Fitting an antibody Fv to a TrfB repressor domain

A protein surface that mixes small hydrophobic side chains, charged groups and exposed backbone poses a difficult chemical problem. A binder has to cover the nonpolar parts while compensating the polar parts for the water it displaces. The target here, a bacterial TrfB transcriptional repressor protein domain-containing protein, presented such a surface across its helices and adjoining loops.

The target sequence was: MTEKQFEALAKLIRLRGGVSQEAARLVLVEGRQQVEVAAVLNTTPQAVANVIRRCKTAIELAKTVSDEPDER

The starting antibody Fv was: VH: QVQLQQSGPGLVKPSQTLSLTCGISGDSISRSLAIWNWLRQSPSRGLEWLGRTYYLGRWLNDYAVSMKSRITINPDTSRNQFSLQLNSVTPEDTAVYYCARVGFDTGTGANIGLGVWGRGTLVTVSS VL: QSVLTQPPSASGTPGQRVTISCSGSSSDDDVANVNWYQQVPGKPPKLLIYYNNQRPSGVSDRFSGSKSGTSASLAISGLQSEDEADYYCEALEASRRVLVFGGGTKLTVL

Backbone model:
């Protein structure tokens, strides 16, 4: 995803900086592997996986909001 | 067993460039998840992190904010070493300089911190 | 850049338990992991605690770490004369990807 898309996502799910936001950015924007991101940010692969799961869930819900037909 | 061997001049004149090299034995600079650091220590500033180099799809550097304008850290994969260059030094750059490696526990996924250190190199900046 | 604050000195007598604090200014969204280093005069620092409370192989269980919010603590139980050293905390500031060290604590064993 782009930096602008990531900034919007971070606001939507209330990533407030720190390890979680930077981990998500390195994975989702820069395409880095989670285990490498965990090493660089002094955190665990599990913590990185958790924030990525949270991001992916939010993206899928946002798609449903945008793409679901309104059949009135 | 991993050892870090530092080399470089111990005396540098003000306004010149400080250059140090850290040689690696028992490990590869290209080892996955390894992160290679430079630090320094002086009585007035204590222990101070300067920067690091590591491979994350490409070679990357992170530098201390105070050092960004003057510092360069380069990997040299052919010689299995990494270097520090600090431009425009002043007497306040007088310190013992260390290289250190961050390790990674593949079993737990934990960053082990700065687990391997060089012996240190005193660099004096003086006219 | 974040600041890690340690007391400049601490003291105890042999057999006592001593704690050394490390306070940071960042805490809002994530809590950075804290590492601790011991430095005996004339030697490089030695990793003592990583990931807030984990001991590397070869480090005595007399050393323990803990973290609550923006504050971390190193505890040394059964104090011995060999524990006289400087102690540093360290954490990563994730937004800038920089490591920050505390000012260090000189531990004296009386």

All structures and binding effects described here came from computation, and none was measured in an experiment. Binder residues carry the label VH or VL and are numbered sequentially along each chain, not by an antibody scheme; unlabelled residues belong to the target. Each mutant was made from the best design so far, called the baseline, and compared with it.

The first mutant changed VL valine 31 to aspartate in CDR-L1, where the valine had no consistent contact with the target. Predicted affinity increased, and the mutant became the baseline. The aspartate lay against Val19 and hydrogen-bonded to the backbone of Val19 and Ser20 and to the Ser20 side chain. Backbone NH groups at the start of a helix often lack partners, so a carboxylate probably suited this spot well enough to outweigh the loss of the salt bridge between VL Asp29 and Arg16.

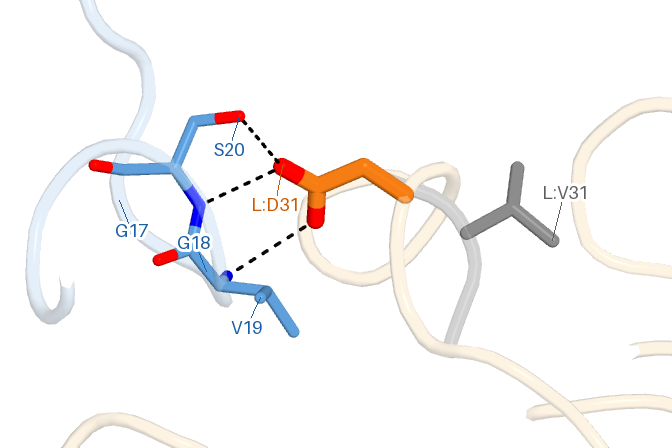
VL valine 31 to aspartate is shown beside Gly17, Gly18, Val19 and Ser20, with the old side chain gray, the new one orange and target residues blue. Throughout, dashed lines are the polar contacts of just the one model drawn; the text follows the consensus of the predictions, so the two can differ.

In CDR-H2, changing VH tyrosine 54 to histidine replaced a ring that rested on Val40. The predicted effect was negative, and the tyrosine stayed. Histidine still reached Val40, and VL Asp30 gained a salt bridge to Arg16, but VH Leu33 lost contact with Ala39. The smaller, more polar ring may have covered the valine less well.

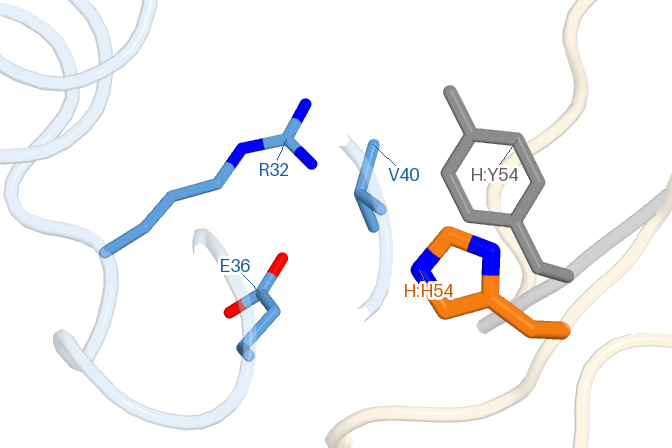
VH tyrosine 54 to histidine is shown with the target's Arg32, Glu36 and Val40.

The substitution of VH leucine 33 to valine shortened a CDR-H1 side chain that lay across Val35, Glu36 and Ala39. Predicted affinity was about the same, so the baseline stood. Valine touched the same residues, which suggested that either aliphatic side chain could serve on this helix face.

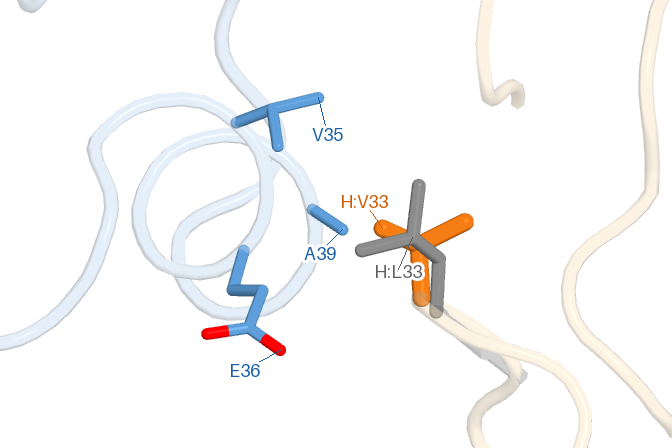
VH leucine 33 to valine appears against the target's Val35, Glu36 and Ala39.

Another mutant took VH leucine 56 to phenylalanine in CDR-H2. The leucine leaned on Glu36, and its backbone hydrogen-bonded to Arg32. This substitution was predicted to boost binding and was carried forward. Phenylalanine contacted both Glu36 and Val40, although the hydrogen bond disappeared and VH Leu33 drew away from Ala39. The broader ring probably helped by burying more of the hydrophobic surface around Val40.

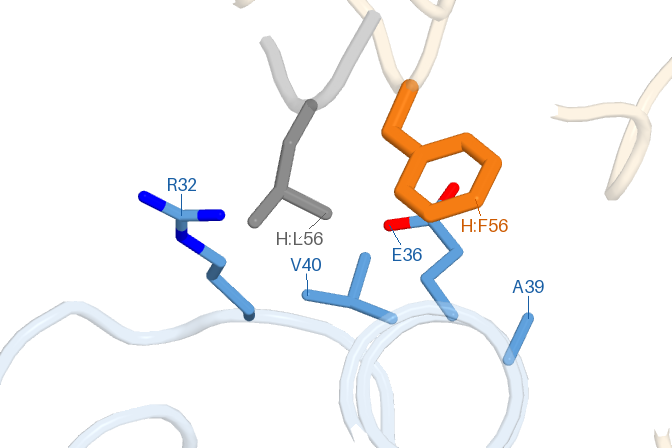
VH leucine 56 to phenylalanine is drawn with the target's Arg32, Glu36, Ala39 and Val40.

In CDR-L3, VL alanine 94 to methionine lengthened a side chain that sat against Gly18 and Val19. The mutant was expected to be a weaker binder and was set aside. Methionine kept those neighbours and also reached Glu22 and Leu41, while VL Arg97 lost its contact with Leu41. The long side chain may have crowded a close-fitting spot, so that touching more of the target brought no advantage.

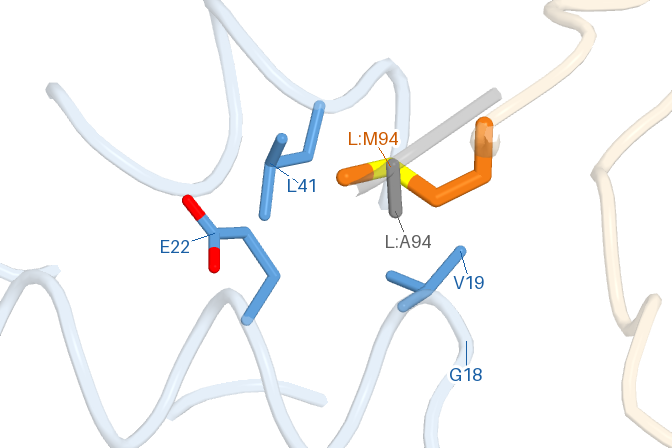
VL alanine 94 to methionine is shown among the target's Gly18, Val19, Glu22 and Leu41.

In the same loop, VL leucine 92 to isoleucine moved the branch point of a side chain in contact with Leu41. The predicted effect was positive, and this mutant became the baseline. Isoleucine also rested on Leu41. Elsewhere, VL Arg97 left Leu41, and VH Arg58 no longer sat near the similarly charged Arg32. A better shape match or reduced repulsion could have contributed, but the contacts did not settle the cause.

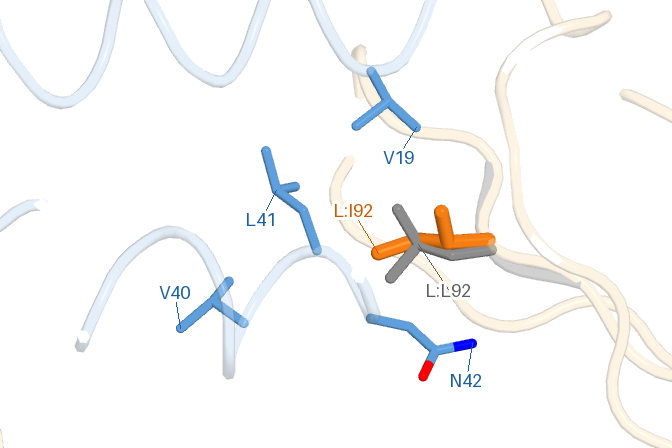
VL leucine 92 to isoleucine appears with the target's Val19, Val40, Leu41 and Asn42.

Changing VL isoleucine 92 to phenylalanine then put a ring in place of the branched chain beside Leu41. Predicted affinity decreased, and isoleucine was retained. The ring touched Leu41 and Asn42, and VH Leu33 and VH Phe56 gained contacts. However, VH Ile35 and VH Arg52 no longer pressed against Val40, and VL Asp31 lost its hydrogen bond to the Val19 backbone. Extra bulk here seemed to disturb the fit of both chains.

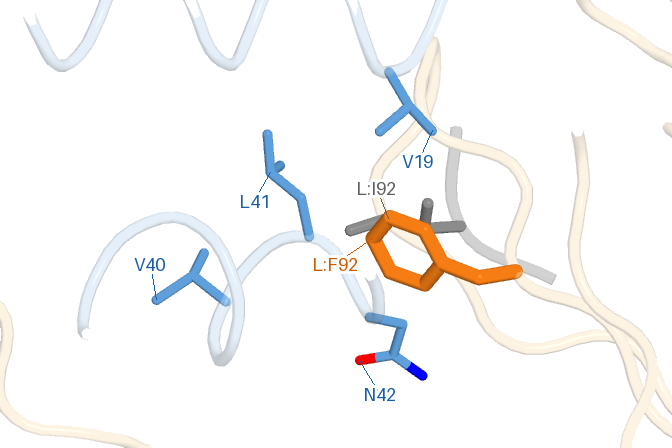
VL isoleucine 92 to phenylalanine is drawn beside the target's Val19, Val40, Leu41 and Asn42.

The substitution of VL asparagine 35 to histidine altered a CDR-L1 residue that only grazed Asn42. Its predicted effect was roughly neutral, and it was not kept. Histidine made similarly slight contact, and a new hydrogen bond from VL Glu90 to Asn42 brought no evident benefit.

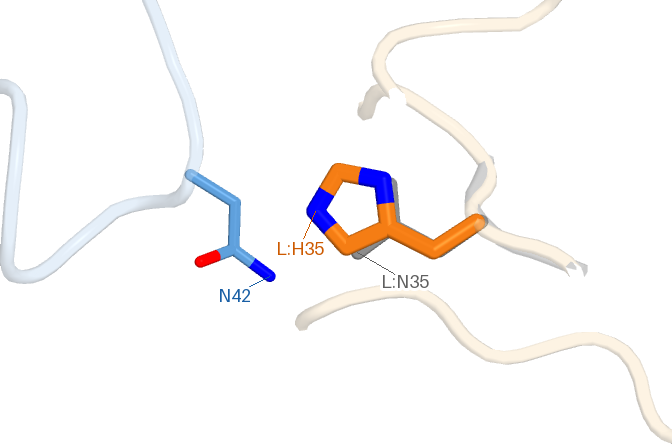
VL asparagine 35 to histidine is shown near the target's Asn42.

Back in CDR-H2, VH arginine 52 to leucine replaced a residue that lay against Val40 and hydrogen-bonded to its backbone. Predicted affinity decreased sharply, so the arginine remained. Leucine made no lasting target contact. VH Phe56 lost Val40 and VH Asn111 lost Ala39, despite new contacts from VH Tyr54 to Glu36 and from VH Phe56 to Gln33. A backbone carbonyl needs a hydrogen-bond donor, and leucine's lack of one probably loosened this whole region.

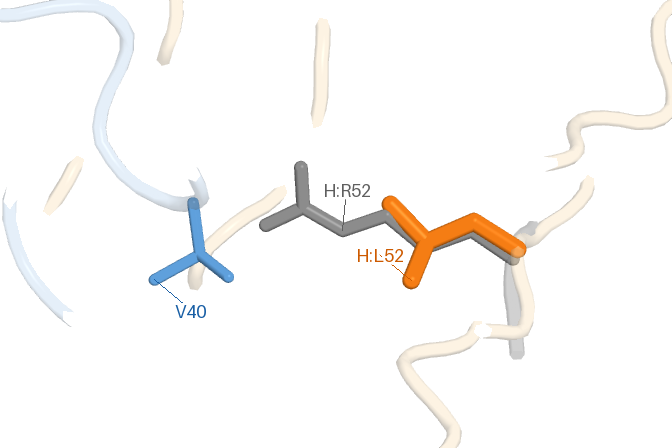
VH arginine 52 to leucine appears beside the target's Val40.

The change of VH arginine 52 to glutamine put a neutral amide in place of the same partner of the Val40 backbone. It was predicted to diminish binding greatly and was discarded. Glutamine only brushed Val40, and the binder shifted on the target. VH Phe56 traded Val40 for Val35, while VH Leu33 lost Glu36 and VH Asn111 lost Ala39. Since glutamine can donate hydrogen bonds, the two mutants together suggested that arginine's reach, and perhaps its charge, also mattered.

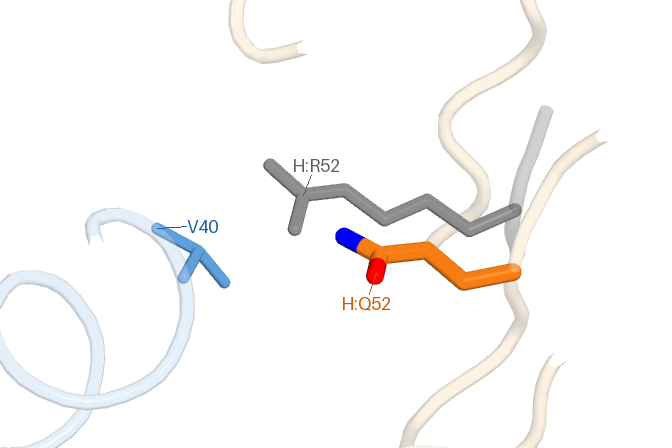
VH arginine 52 to glutamine is drawn with the target's Val40.

In CDR-L3, VL serine 95 to lysine added a positive charge at a position that scarcely met Glu22. Predicted binding was essentially unchanged, and serine stayed. Lysine remained at the fringe of Glu22 without forming a salt bridge, probably because its flexible tip was well served by water. Elsewhere, VH Asn111 gained a hydrogen bond to the Ala39 backbone, while VH Arg58 came close to Arg32 again.

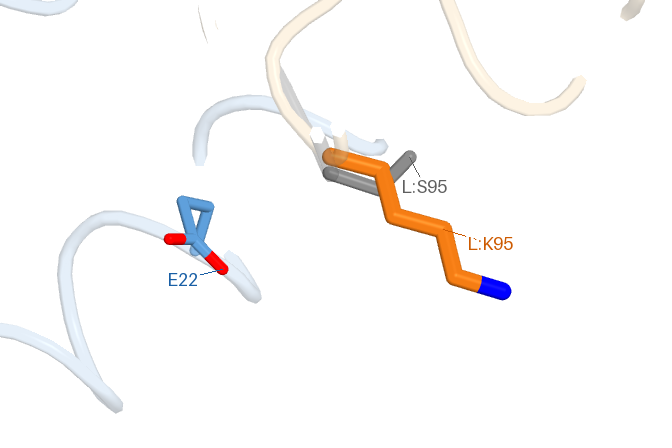
VL serine 95 to lysine is shown near the target's Glu22.

The substitution of VH phenylalanine 104 to histidine fell in CDR-H3. This ring had touched Ala39 in the starting design but had no persistent target contact in the baseline. The mutant was expected to bind about equally well and was not adopted. Histidine also stayed clear of the target, which probably explained the indifference.

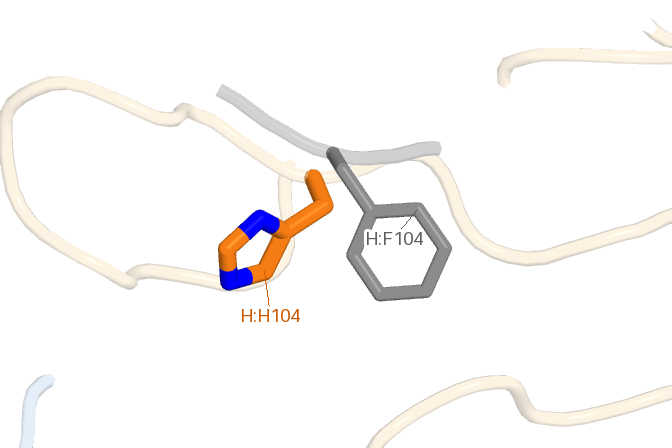
VH phenylalanine 104 to histidine is shown with no target residue close enough to be drawn.

Changing VL arginine 97 to aspartate reversed a charge in CDR-L3. The arginine formed a salt bridge with Glu22 and lay along Leu26 and Val40, although it was also near the positive Arg25 and Arg32. The predicted effect was strongly negative, and the baseline held. Aspartate kept none of the favorable contacts and placed its own negative charge near Glu22. Turning attraction into repulsion and removing the long side chain probably both contributed.

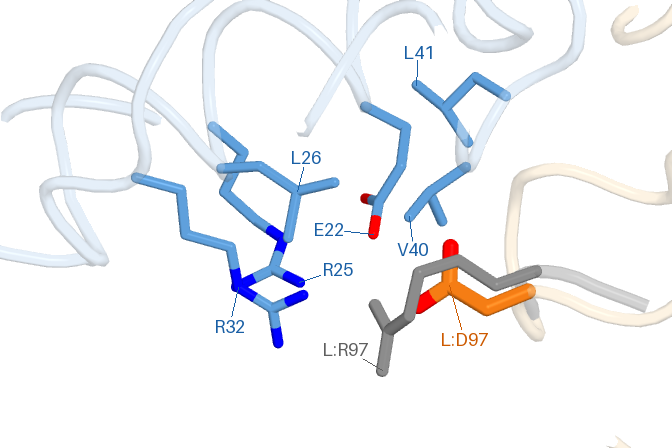
VL arginine 97 to aspartate appears among the target's Glu22, Arg25, Leu26, Arg32, Val40 and Leu41.

The mutant with VL asparagine 35 to serine shortened the residue that skimmed Asn42. Predicted affinity hardly moved, and asparagine was kept. Serine had no regular target contact. Together with the histidine result, this suggested that the position contributed little.

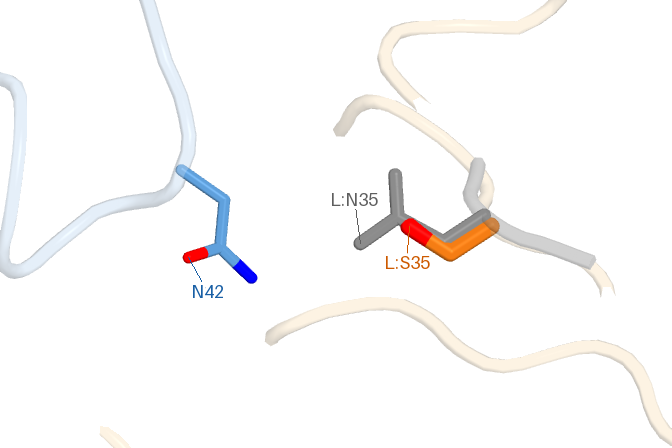
VL asparagine 35 to serine is drawn near the target's Asn42.

The substitution of VL alanine 94 to asparagine introduced a polar amide where a methyl group had met Gly18 and Val19. This mutant was expected to be a much weaker binder and was dropped. Asparagine kept Gly18 but lost Val19. VH Arg58 approached Arg32, while VH Asn111 bonded to the Ala39 backbone and VL Arg97 regained Leu41. As methionine had also fared poorly, space was probably limited here, and a polar group beside Val19 may have added a desolvation cost.

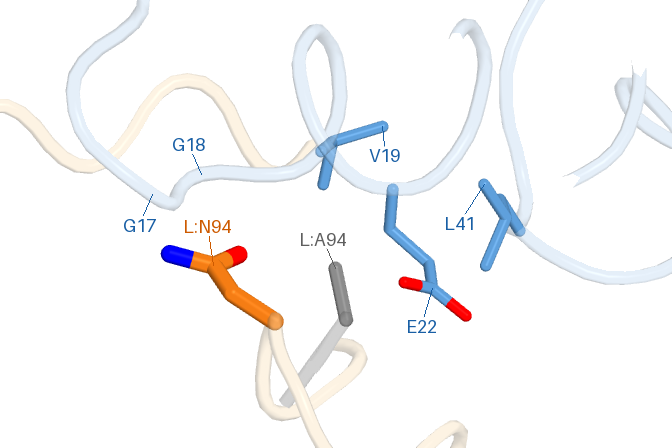
VL alanine 94 to asparagine is shown with the target's Gly17, Gly18, Val19, Glu22 and Leu41.

Taking VL isoleucine 92 to tyrosine replaced the aliphatic neighbour of Leu41 with a phenol ring. The substitution was predicted to diminish binding, so isoleucine stayed. Tyrosine still touched Leu41, and hydrogen bonds appeared from VL Asn33 to Thr43 and from VL Glu90 to Asn42, while VL Arg97 moved away from Leu26 and Arg32. As with phenylalanine, an aromatic ring seemed to fit this space less well than isoleucine.

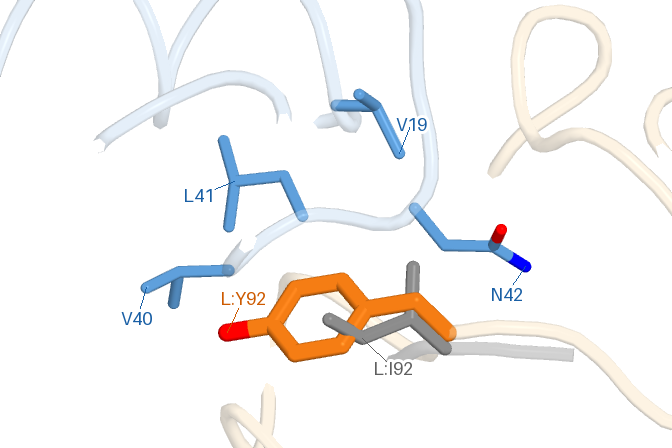
VL isoleucine 92 to tyrosine appears beside the target's Val19, Val40, Leu41 and Asn42.

In CDR-L1, VL asparagine 33 to valine replaced an amide that hydrogen-bonded to the Asn42 backbone. Predicted affinity decreased, and the asparagine was retained. Valine made only glancing contact with Asn42, and VL Tyr51 lost both its contact with Asn42 and its hydrogen bond to the Thr43 backbone. New interactions of VH Asn111 with Ala39 and Asn42, and of VL Glu90 with Asn42, apparently did not compensate. The likely cause was that valine's side chain cannot form hydrogen bonds.

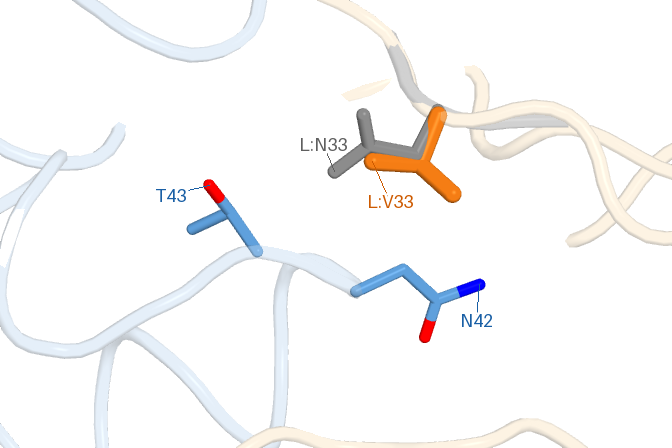
VL asparagine 33 to valine is drawn with the target's Asn42 and Thr43.

The substitution of VL glutamate 90 to asparagine removed a charge from a CDR-L3 position in marginal contact with Asn42. The predicted effect was about neutral, leaving the baseline in place. Asparagine did not engage the target, while VH Asn111 gained a hydrogen bond to the Ala39 backbone. The glutamate had probably added little to the interface.

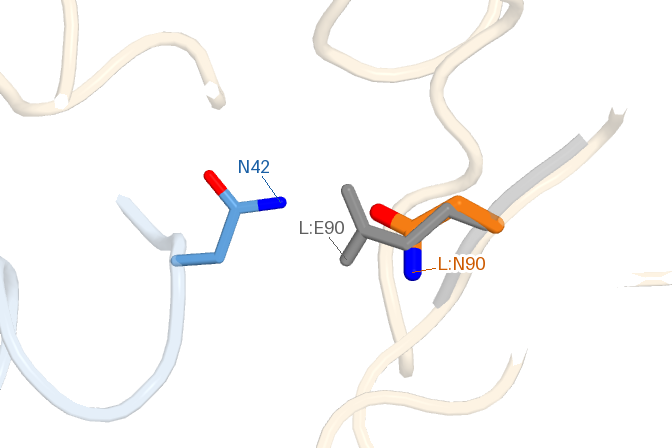
VL glutamate 90 to asparagine is shown near the target's Asn42.

The best design overall combined VL valine 31 to aspartate, VH leucine 56 to phenylalanine and VL leucine 92 to isoleucine. It was expected to be a much stronger binder than the starting Fv, although its modelled interface carried only moderate confidence.

Its sequence was: VH: QVQLQQSGPGLVKPSQTLSLTCGISGDSISRSLAIWNWLRQSPSRGLEWLGRTYYFGRWLNDYAVSMKSRITINPDTSRNQFSLQLNSVTPEDTAVYYCARVGFDTGTGANIGLGVWGRGTLVTVSS VL: QSVLTQPPSASGTPGQRVTISCSGSSSDDDDANVNWYQQVPGKPPKLLIYYNNQRPSGVSDRFSGSKSGTSASLAISGLQSEDEADYYCEAIEASRRVLVFGGGTKLTVL

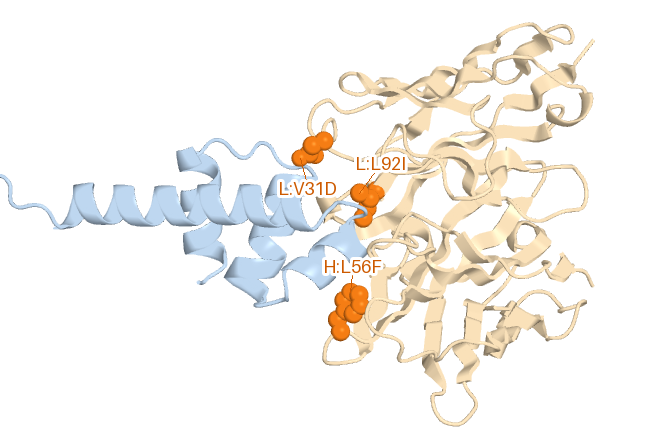
The whole final complex is shown with the target pale blue, the binder pale orange and the side chains that differ from the start as orange spheres.

The predictions favored a binder that supplied partners for the target's exposed backbone: aspartate at VL 31 for Val19 and Ser20, arginine at VH 52 for Val40, and asparagine at VL 33 for Asn42. They also favored arginine at VL 97, paired with Glu22. The nonpolar surface called for side chains matched to the available space, with tyrosine at VH 54 and phenylalanine at VH 56 over Val40, isoleucine at VL 92 against Leu41, and a small alanine at VL 94 beside Gly18 and Val19.

VH 33, VH 104, VL 35, VL 90 and VL 95 tolerated the substitutions tried but offered no predicted gain. The changes that the predictions disfavored most were shorter, neutral side chains at VH 52, an acid at VL 97 and a polar amide at VL 94. They also argued against methionine at VL 94, aromatic rings at VL 92, histidine at VH 54 and the loss of the hydrogen-bonding side chain at VL 33.